# Nanobody variants against a DUF4325 domain-containing protein

The target was a DUF4325 domain-containing protein from Archaea.

Target sequence: MSTSDKIIMISERVSKDLALRGIVDVLFDYIESLKESEVVIDFSEVTSITRSFAHQYSLRKKSSKKNISEVNMPVNIRKMFDIVENKYKKTKLIEIGSVKPIVV

Starting nanobody: QLQLVETGGGLVKPGGSLRLSCVVSGFSVTSASMAWVRQAPGKELEWVSDINVGVGTIYYADSVKGRFTISTDNAKNTLYLQMSSLKPEDTAVYYCARIVFIDNRLLSYWGQGTQVTVSS

Predicted starting complex, target first:
């Protein structure tokens, strides 16, 4: 059985360790251009990310029209995403009176 | 085989201007997203600007918007960063980078960097 999923590997040759929100925007611009509605991002070659990368990734994922999932995410990468997503929830709870989503 | 070589850095006084060049071999500057990324001493990498000629998109970080201009010369296979109204905070090593998808892999290639120092 073939899948319609698109698997995108984040290469170790992104050698500045996914430090940069600009790389996130390049990644998601590519993802949004795909025909597939289901996209899998493989983190197996990723050794570290910055808070800035994780933050921008979360924003772009939430605004994407694709169904995006992650595989092979190392524990330290997952912890960074947990921290960034917890900050979003705290920020949302503190902003009284209006919804100000963090969008790209 | 595949090379990115930055030049044009140097010492400049605040308010001055510099143009950085990145001569590329082994691929066309039009075939991928090209970017300028900088690292100030003891700081994290900062994405400065990028351009994708094929899509026609350009990005600038808020910290440089209105002062820096990214461009390409396709005949010379060269990426440029025109910097004006330079500030001490712009002091950094500036890297040229290529970001590309090959066979569903996100790859990045980096030059060795060129030093920009903005100082009285």
């Amino acid at each position: 059985m073939s899948t319609s999923d698109k698997i995108i590997m984040i290469s170790e040759r992104v050698s500045k360790d996914l430090a940069l929100r600009g790389i996130v925007d390049v990644l998601f611009d590519y993802i949004e251009s795909l025909k597939e509605s289901e996209v899998v991002i493989d983190f197996s070659e990723v050794t570290s990310i910055t808070r800035s990368f994780a933050h921008q990734y979360s924003l772009r994922k939430k605004s994407s029209k694709k169904n995006i999932s992650e595989v092979n995410m190392p524990v330290n990468i997952r912890k960074m995403f947990d921290i960034v997503e917890n900050k979003y929830k705290k920020t949302k709870l503190i902003e009284i009176g209006s919804v100000k989503p963090i969008v790209v | 085989q595949l090379q990115l070589v930055e030049t044009g850095g140097g010492l400049v006084k605040p308010g001055g201007s510099l143009r950085l060049s990145c001569v590329v071999s082994g691929f066309s500057v039009t075939s991928a997203s090209m970017a300028w990324v900088r690292q100030a001493p003891g700081k994290e990498l900062e994405w400065v600007s990028d351009i994708n000629v094929g899509v026609g998109t350009i990005y600038y970080a808020d910290s440089v918007k209105g002062r820096f201009t990214i461009s390409t010369d396709n005949a010379k296979n060269t990426l440029y960063l025109q910097m004006s109204s330079l500030k001490p905070e712009d002091t950094a090593v500036y890297y040229c980078a290529r970001i590309v998808f090959i066979d569903n892999r996100l790859l990045s290639y980096w030059g060795q960097g060129t030093q920009v120092t903005v100082s009285s």

All structures and outcomes here were predicted by a model rather than measured, and real binding may differ.

## The binder's CDR3 and CDR1 loops

The first variant carried F101V+L107Y in the binder's CDR3 (numbering runs sequentially along each chain). The model could not place the starting nanobody reliably on the target, so neither original residue had assignable contacts. The variant ranked worse than the start. Removing an aromatic ring at 101 and adding one at 107 left the placement uncertain.

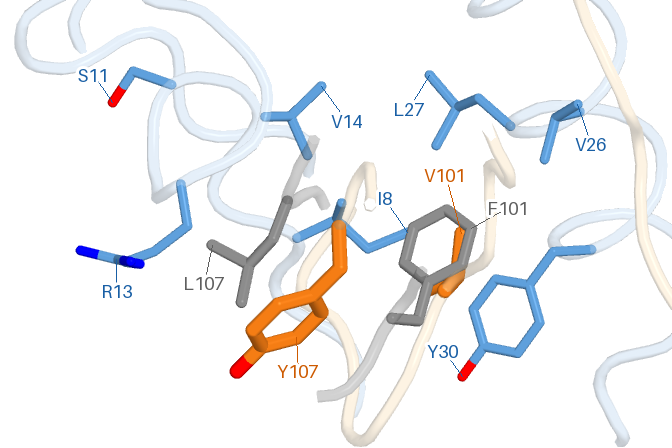
F101V+L107Y with target residues including R13, V14, V26 and Y30; old side chains are gray, new ones orange and target residues blue. Each close-up shows one of several predicted models, with close polar atoms joined by dashes; the text goes by what most predictions agree on, which may be fewer bonds.

F101L+R105Y, also made from the start, exchanged a ring for leucine and a positive charge for tyrosine, at CDR3 positions with no known partners. Predicted binding was weaker. The complex remained ill defined, so no contact could explain the decline.

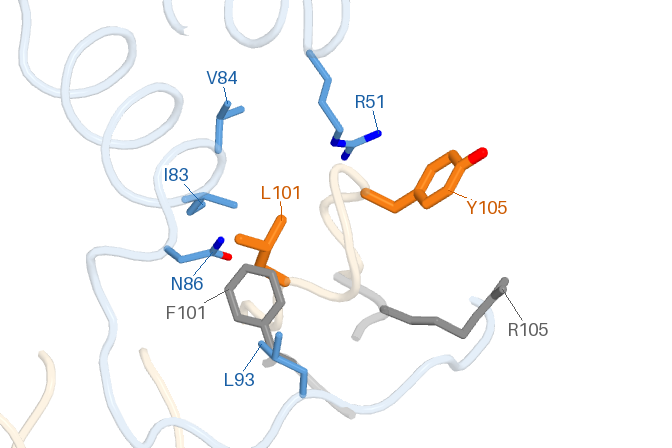
F101L+R105Y with target R51, I83, V84, N86 and L93, the old binder overlaid on the new pose.

S33Q+N104Y enlarged two polar residues of unknown contacts, one in CDR1 and one in CDR3. The calculation disfavored the pair. Although glutamine and tyrosine reach farther, no dependable binding arrangement appeared.

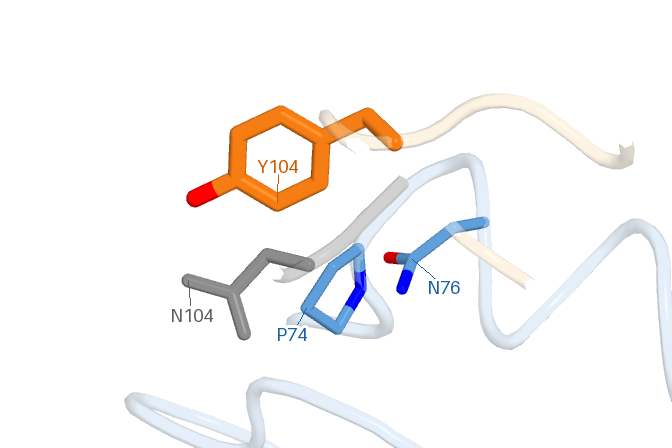
N104Y with target P74 and N76, the old binder overlaid on the new pose.

L106S+S108F in effect moved a hydrophobic side chain two places along CDR3, where the original contacts were equally unclear. By the model, this variant was less likely to bind. Its orientation on the target was too uncertain to suggest why.

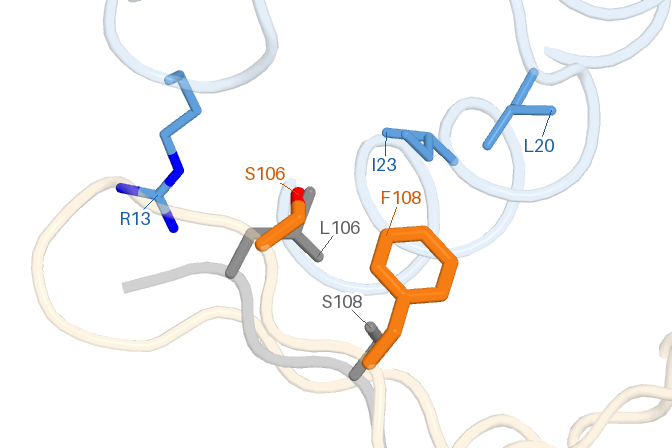
L106S+S108F with target R13, L20 and I23, the old binder overlaid on the new pose.

I99T+N104D made CDR3 more polar and added a negative charge, replacing residues without established partners. The modelled interaction got weaker. There was again no trustworthy interface in which to judge either replacement.

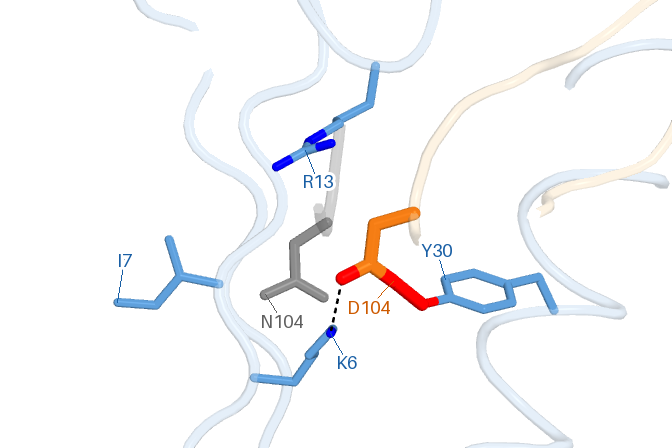
N104D with target K6, I7, R13 and Y30.

L106I+S108Q changed the branching at 106 and lengthened the polar side chain at 108, still with no original contacts to go on. It ranked worse, and the start remained the best design so far. This variant also lacked a settled position on the target.

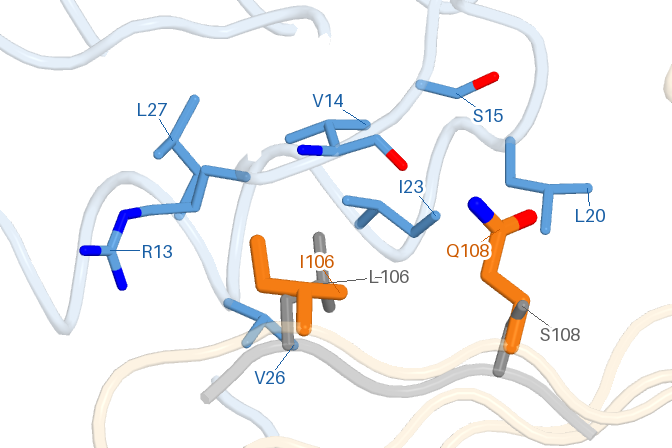
L106I+S108Q with target residues including R13, V14, L20 and I23, the old binder overlaid on the new pose.

## CDR2 and CDR3

T57R+I99F put a long, positive side chain in CDR2 and an aromatic ring near the beginning of CDR3, where the old residues had no reliable contacts. Predicted binding was far stronger, and this became the best design so far. The nanobody now had a defined site on a helical surface of the target. Binder R57 lay against target D25 and formed a salt bridge with D29, though it also came near the positive R60. Binder F99 rested on target I23 and V26. Pairing a cation with acids and a ring with hydrophobic side chains probably helped settle the complex, but the two contributions could not be separated.

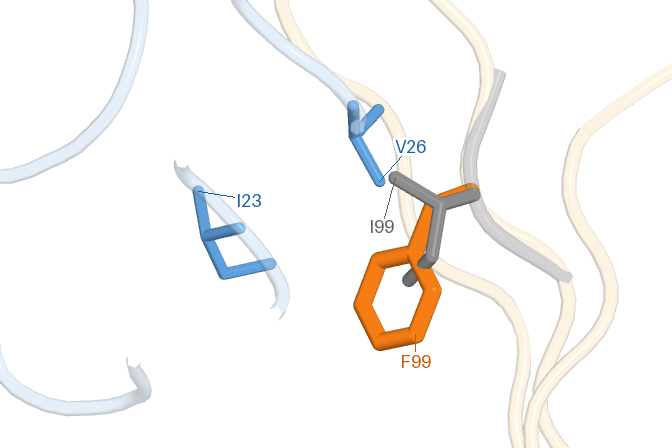
I99F with target I23 and V26, the old binder overlaid on the new pose.

On that background, F99I+N104F restored isoleucine where the ring had covered target I23 and V26, and replaced an asparagine that touched target R13 and hydrogen-bonded to Y30. The variant ranked far worse. The model could no longer place the binder with confidence, even with R57 present. Losing the ring at 99, putting a bulky nonpolar group at 104, or both could have been responsible.

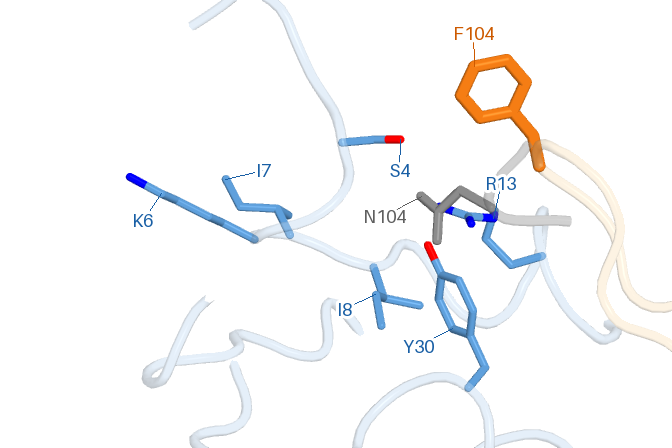
N104F with target residues including K6, I8, R13 and Y30.

## Side chains facing target V26 and R13

S33T+R105S changed a serine that only grazed target V26 and an arginine that hydrogen-bonded to the backbone of target E12 while lying near the like-charged R13. The modelled interaction got stronger, and both replacements were carried forward. Binder T33 sat against target V26, and binder S105 hydrogen-bonded to target R13. Elsewhere, binder V55 gained contact with target D29, while binder D103 lost its backbone hydrogen bond to target R13. Threonine's extra methyl group may have filled a small gap, and serine may have relieved charge repulsion.

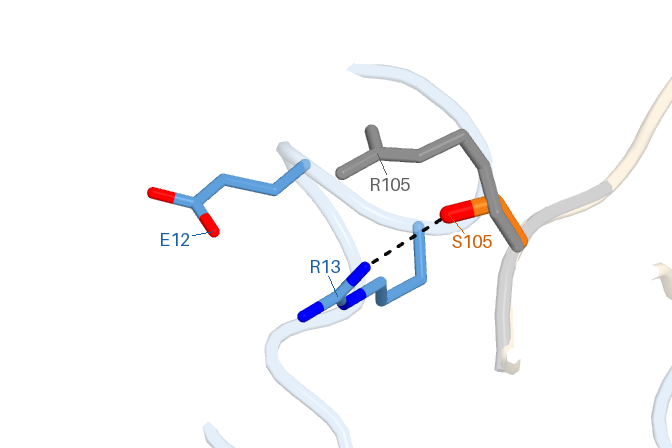
R105S with target E12 and R13.

N104S+S105R shortened the residue that touched and hydrogen-bonded to target Y30, and put arginine back in place of the serine bonded to target R13. Predicted binding was about the same, so the best design so far stood. Binder S104 hydrogen-bonded to target K6 and Y30 and leaned on R13. Binder R105 regained both its bond to the target E12 backbone and its closeness to R13, and the backbone bond from binder D103 returned. Either the changes offset each other, or arginine at 105 cost little and the earlier gain owed more to T33.

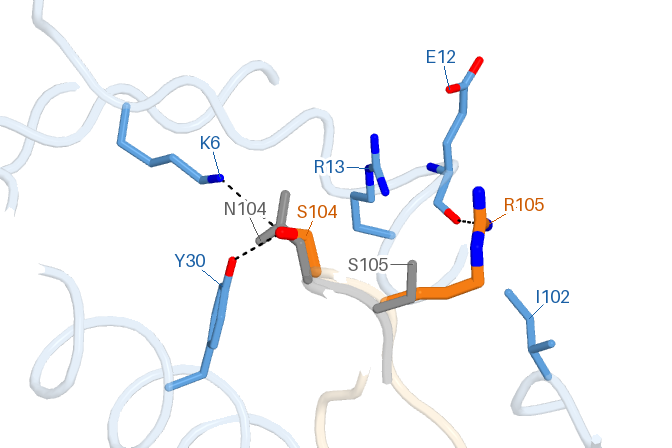
N104S+S105R with target residues including K6, E12, R13 and Y30, the old binder overlaid on the new pose.

T33I+S105A removed the hydroxyl groups from the threonine against target V26 and the serine bonded to target R13. The calculation strongly disfavored it. Binder I33 touched target D25 as well as V26, whereas A105 hardly reached target R13. Binder N104 gained a backbone hydrogen bond to that arginine, but binder V55 parted from target D29. A larger nonpolar group beside an acid may have been costly, as may the loss of the serine's hydrogen bond.

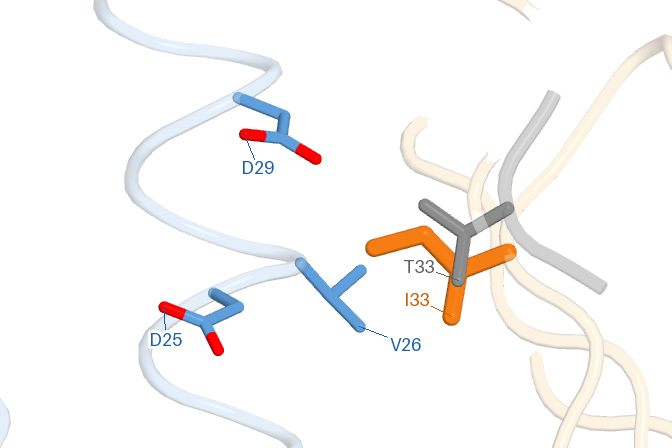
T33I with target D25, V26 and D29.

## Along the target helix from R21 to Y30

R57E+F99Y reversed the charge facing target D25 and D29 and added a hydroxyl to the ring on target I23 and V26. The model judged this variant far less likely to bind. No reliable complex remained to inspect. Repulsion between glutamate and the target's acids was a plausible cause, although the tyrosine hydroxyl might also have suited the hydrophobic patch poorly.

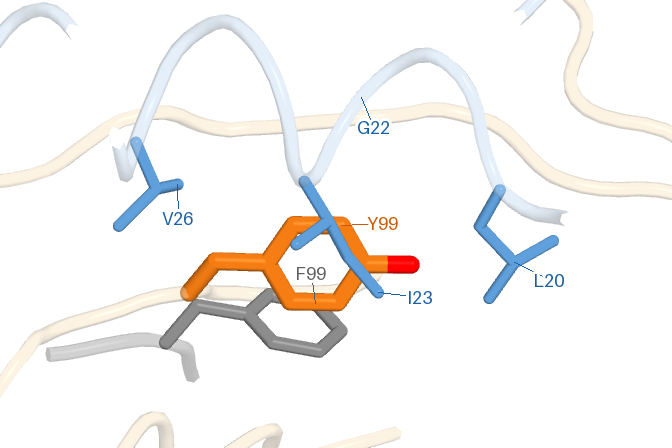
F99Y with target L20, G22, I23 and V26.

T33S+F99H altered two binder residues that met target V26, with F99 also covering I23. The modelled interaction became much weaker. Binder H99 still contacted both target residues, but S33 only brushed V26, and binder V55 no longer met target D29. Histidine is more polar than phenylalanine and serine lacks threonine's methyl group, so together they probably gave this patch a poorer hydrophobic cover.

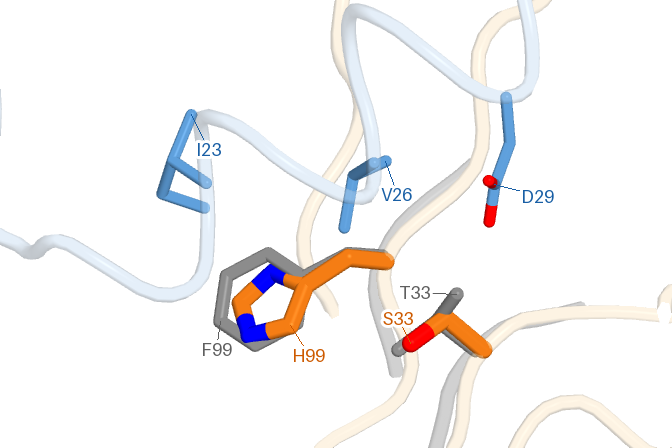
T33S+F99H with target I23, V26 and D29.

F101V+S105D shrank a ring that spanned target V14, V26, L27 and Y30, and made the hydrogen-bond partner of target R13 acidic. It ranked far worse. Binder D105 formed a salt bridge with R13, but V101 reached only target Y30. Binder L106 gained contact with target V26 while losing V14 and its backbone-to-backbone hydrogen bond with R13, and binder V55 lost target D29. The new charge pair apparently could not make up for the lost packing, or itself helped to shift the loop.

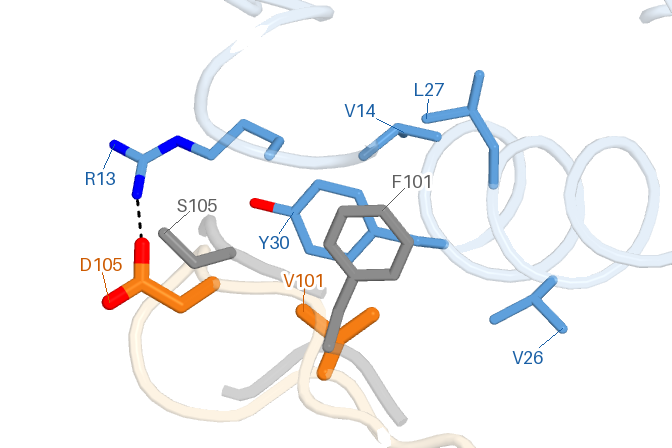
F101V+S105D with target R13, V14, V26, L27 and Y30.

F99Q+N104S put an amide in place of the ring on target I23 and V26, and shortened the asparagine bonded to target Y30. Predicted binding weakened. Binder Q99 kept the ring's partners and S104 hydrogen-bonded to target K6 and Y30, but the contact between binder V55 and target D29 disappeared. Since N104S had been tolerated in another pairing, the likelier cause was polar glutamine on a nonpolar surface. Touching the same residues did not mean matching their chemistry.

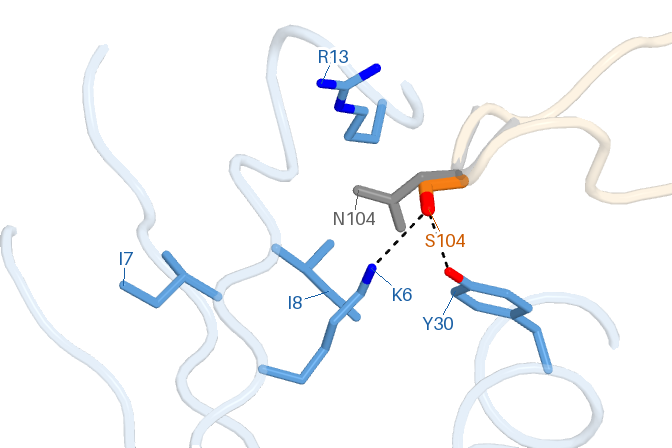
N104S with target K6, I7, I8, R13 and Y30.

R57K+Y59N changed CDR2, where the arginine had lain along target D25 and paired with D29, and the tyrosine had rested on target R21. This variant was heavily disfavored by the calculation. Binder K57 kept the salt bridge and stayed near target R60, but lost the packing against D25, which binder N59 merely skimmed after leaving R21. Target D29 also lost its hydrogen bond from binder N52 and its contact with binder V55. Conserving the charge was thus not enough, which suggested a role for arginine's broad, flat end, the tyrosine ring, or both.

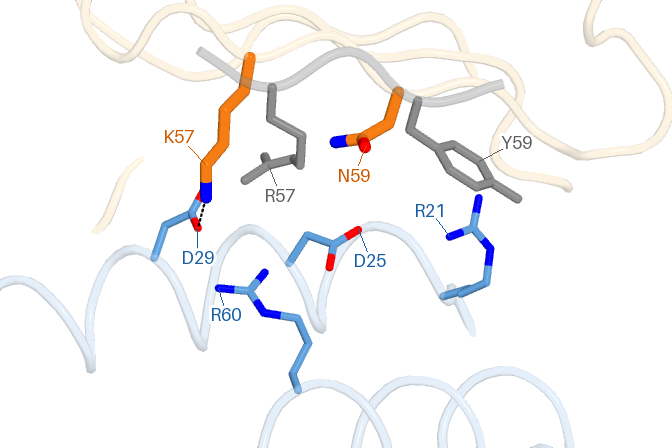
R57K+Y59N with target R21, D25, D29 and R60.

## CDR3 near target R13 and Y30

N104G+L107E removed the side chain that touched and hydrogen-bonded to target Y30, and put an acid in place of a leucine with no consistent target contact. By the model, the variant was more likely to bind, and it became the best design so far. Binder G104 made only glancing contact with target R13 and Y30, and E107 found no lasting partner, so the contacts did not explain the gain. Glycine may have eased a turn in the loop, or glutamate may have suited an exposed position better than leucine.

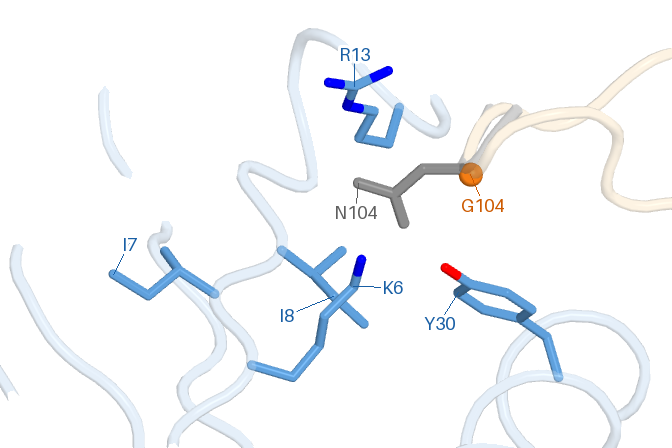
N104G with target K6, I7, I8, R13 and Y30.

F101W+S105Y enlarged both the ring lying across target V14, V26, L27 and Y30 and the serine bonded to target R13. The ranking was essentially unchanged, and the replacements were not kept. Binder W101 retained the same partners and added a hydrogen bond to the target V26 backbone, while binder Y105 lay against target E12 and R13. Binder G104 gained a backbone hydrogen bond to target R13, and binder L106 reached target V26. The site seemed to have room for larger rings, although the added contacts may only have balanced the loss of the serine's bond.

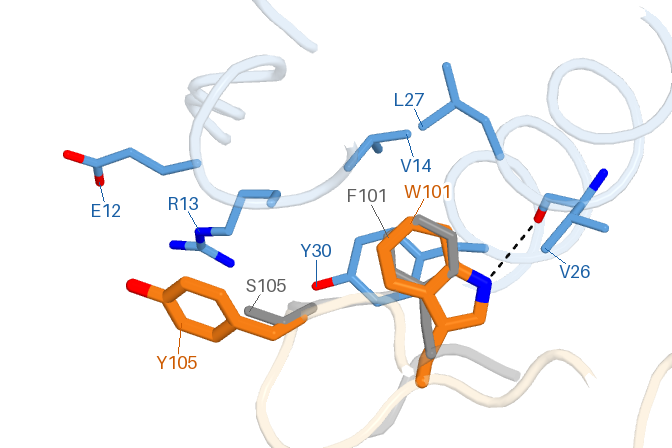
F101W+S105Y with target E12, R13, V14, V26, L27 and Y30.

## The whole interface

The best design overall carried S33T+T57R+I99F+N104G+R105S+L107E. It ranked far better than the start and had a confidently predicted interface.

Final sequence: QLQLVETGGGLVKPGGSLRLSCVVSGFSVTSATMAWVRQAPGKELEWVSDINVGVGRIYYADSVKGRFTISTDNAKNTLYLQMSSLKPEDTAVYYCARFVFIDGSLESYWGQGTQVTVSS

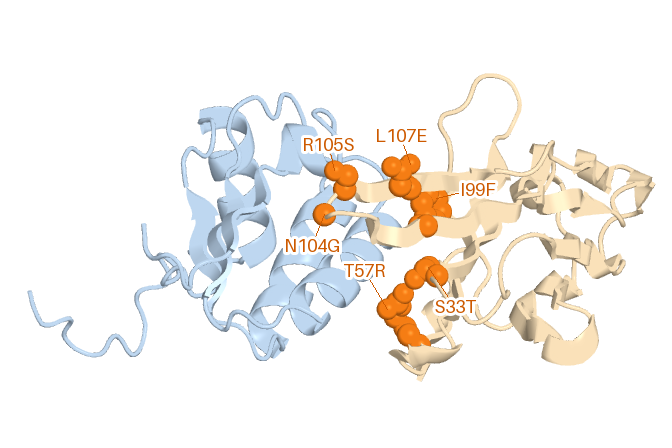
The final complex, with the target pale blue, the binder pale orange and the side chains that differ from the start as orange spheres.

Every variant changed two positions, so the preferences at single positions remain inferences. The predictions favored a hydrophobic center, with binder F99 on target I23 and V26, and a large aromatic residue at binder 101 across target V14, V26, L27 and Y30. Phenylalanine served at 101, and tryptophan was tolerated. A compact threonine at binder 33 added to the cover on target V26. Binder L106 touched target V14 and I23 and paired its backbone with that of R13, while the binder's framework W47, never varied, lay on target L20, G22 and I23.

Beside this center, the predictions favored arginine at binder 57, which in the final complex formed salt bridges with target D25 and D29. Binder N52 and V55 also met D29, and binder Y59 rested on target R21. The edge near target R13 was more permissive: the best design had glycine at 104 and a hydrogen-bonding serine at 105, but variants with arginine or tyrosine at 105 held their rank.

The changes to avoid, by the model, were those found in the disfavored pairs: a smaller or more polar residue at 99, an aliphatic one at 101, a side chain larger than threonine at 33, an acid at 57, and lysine at 57 together with loss of the ring at 59.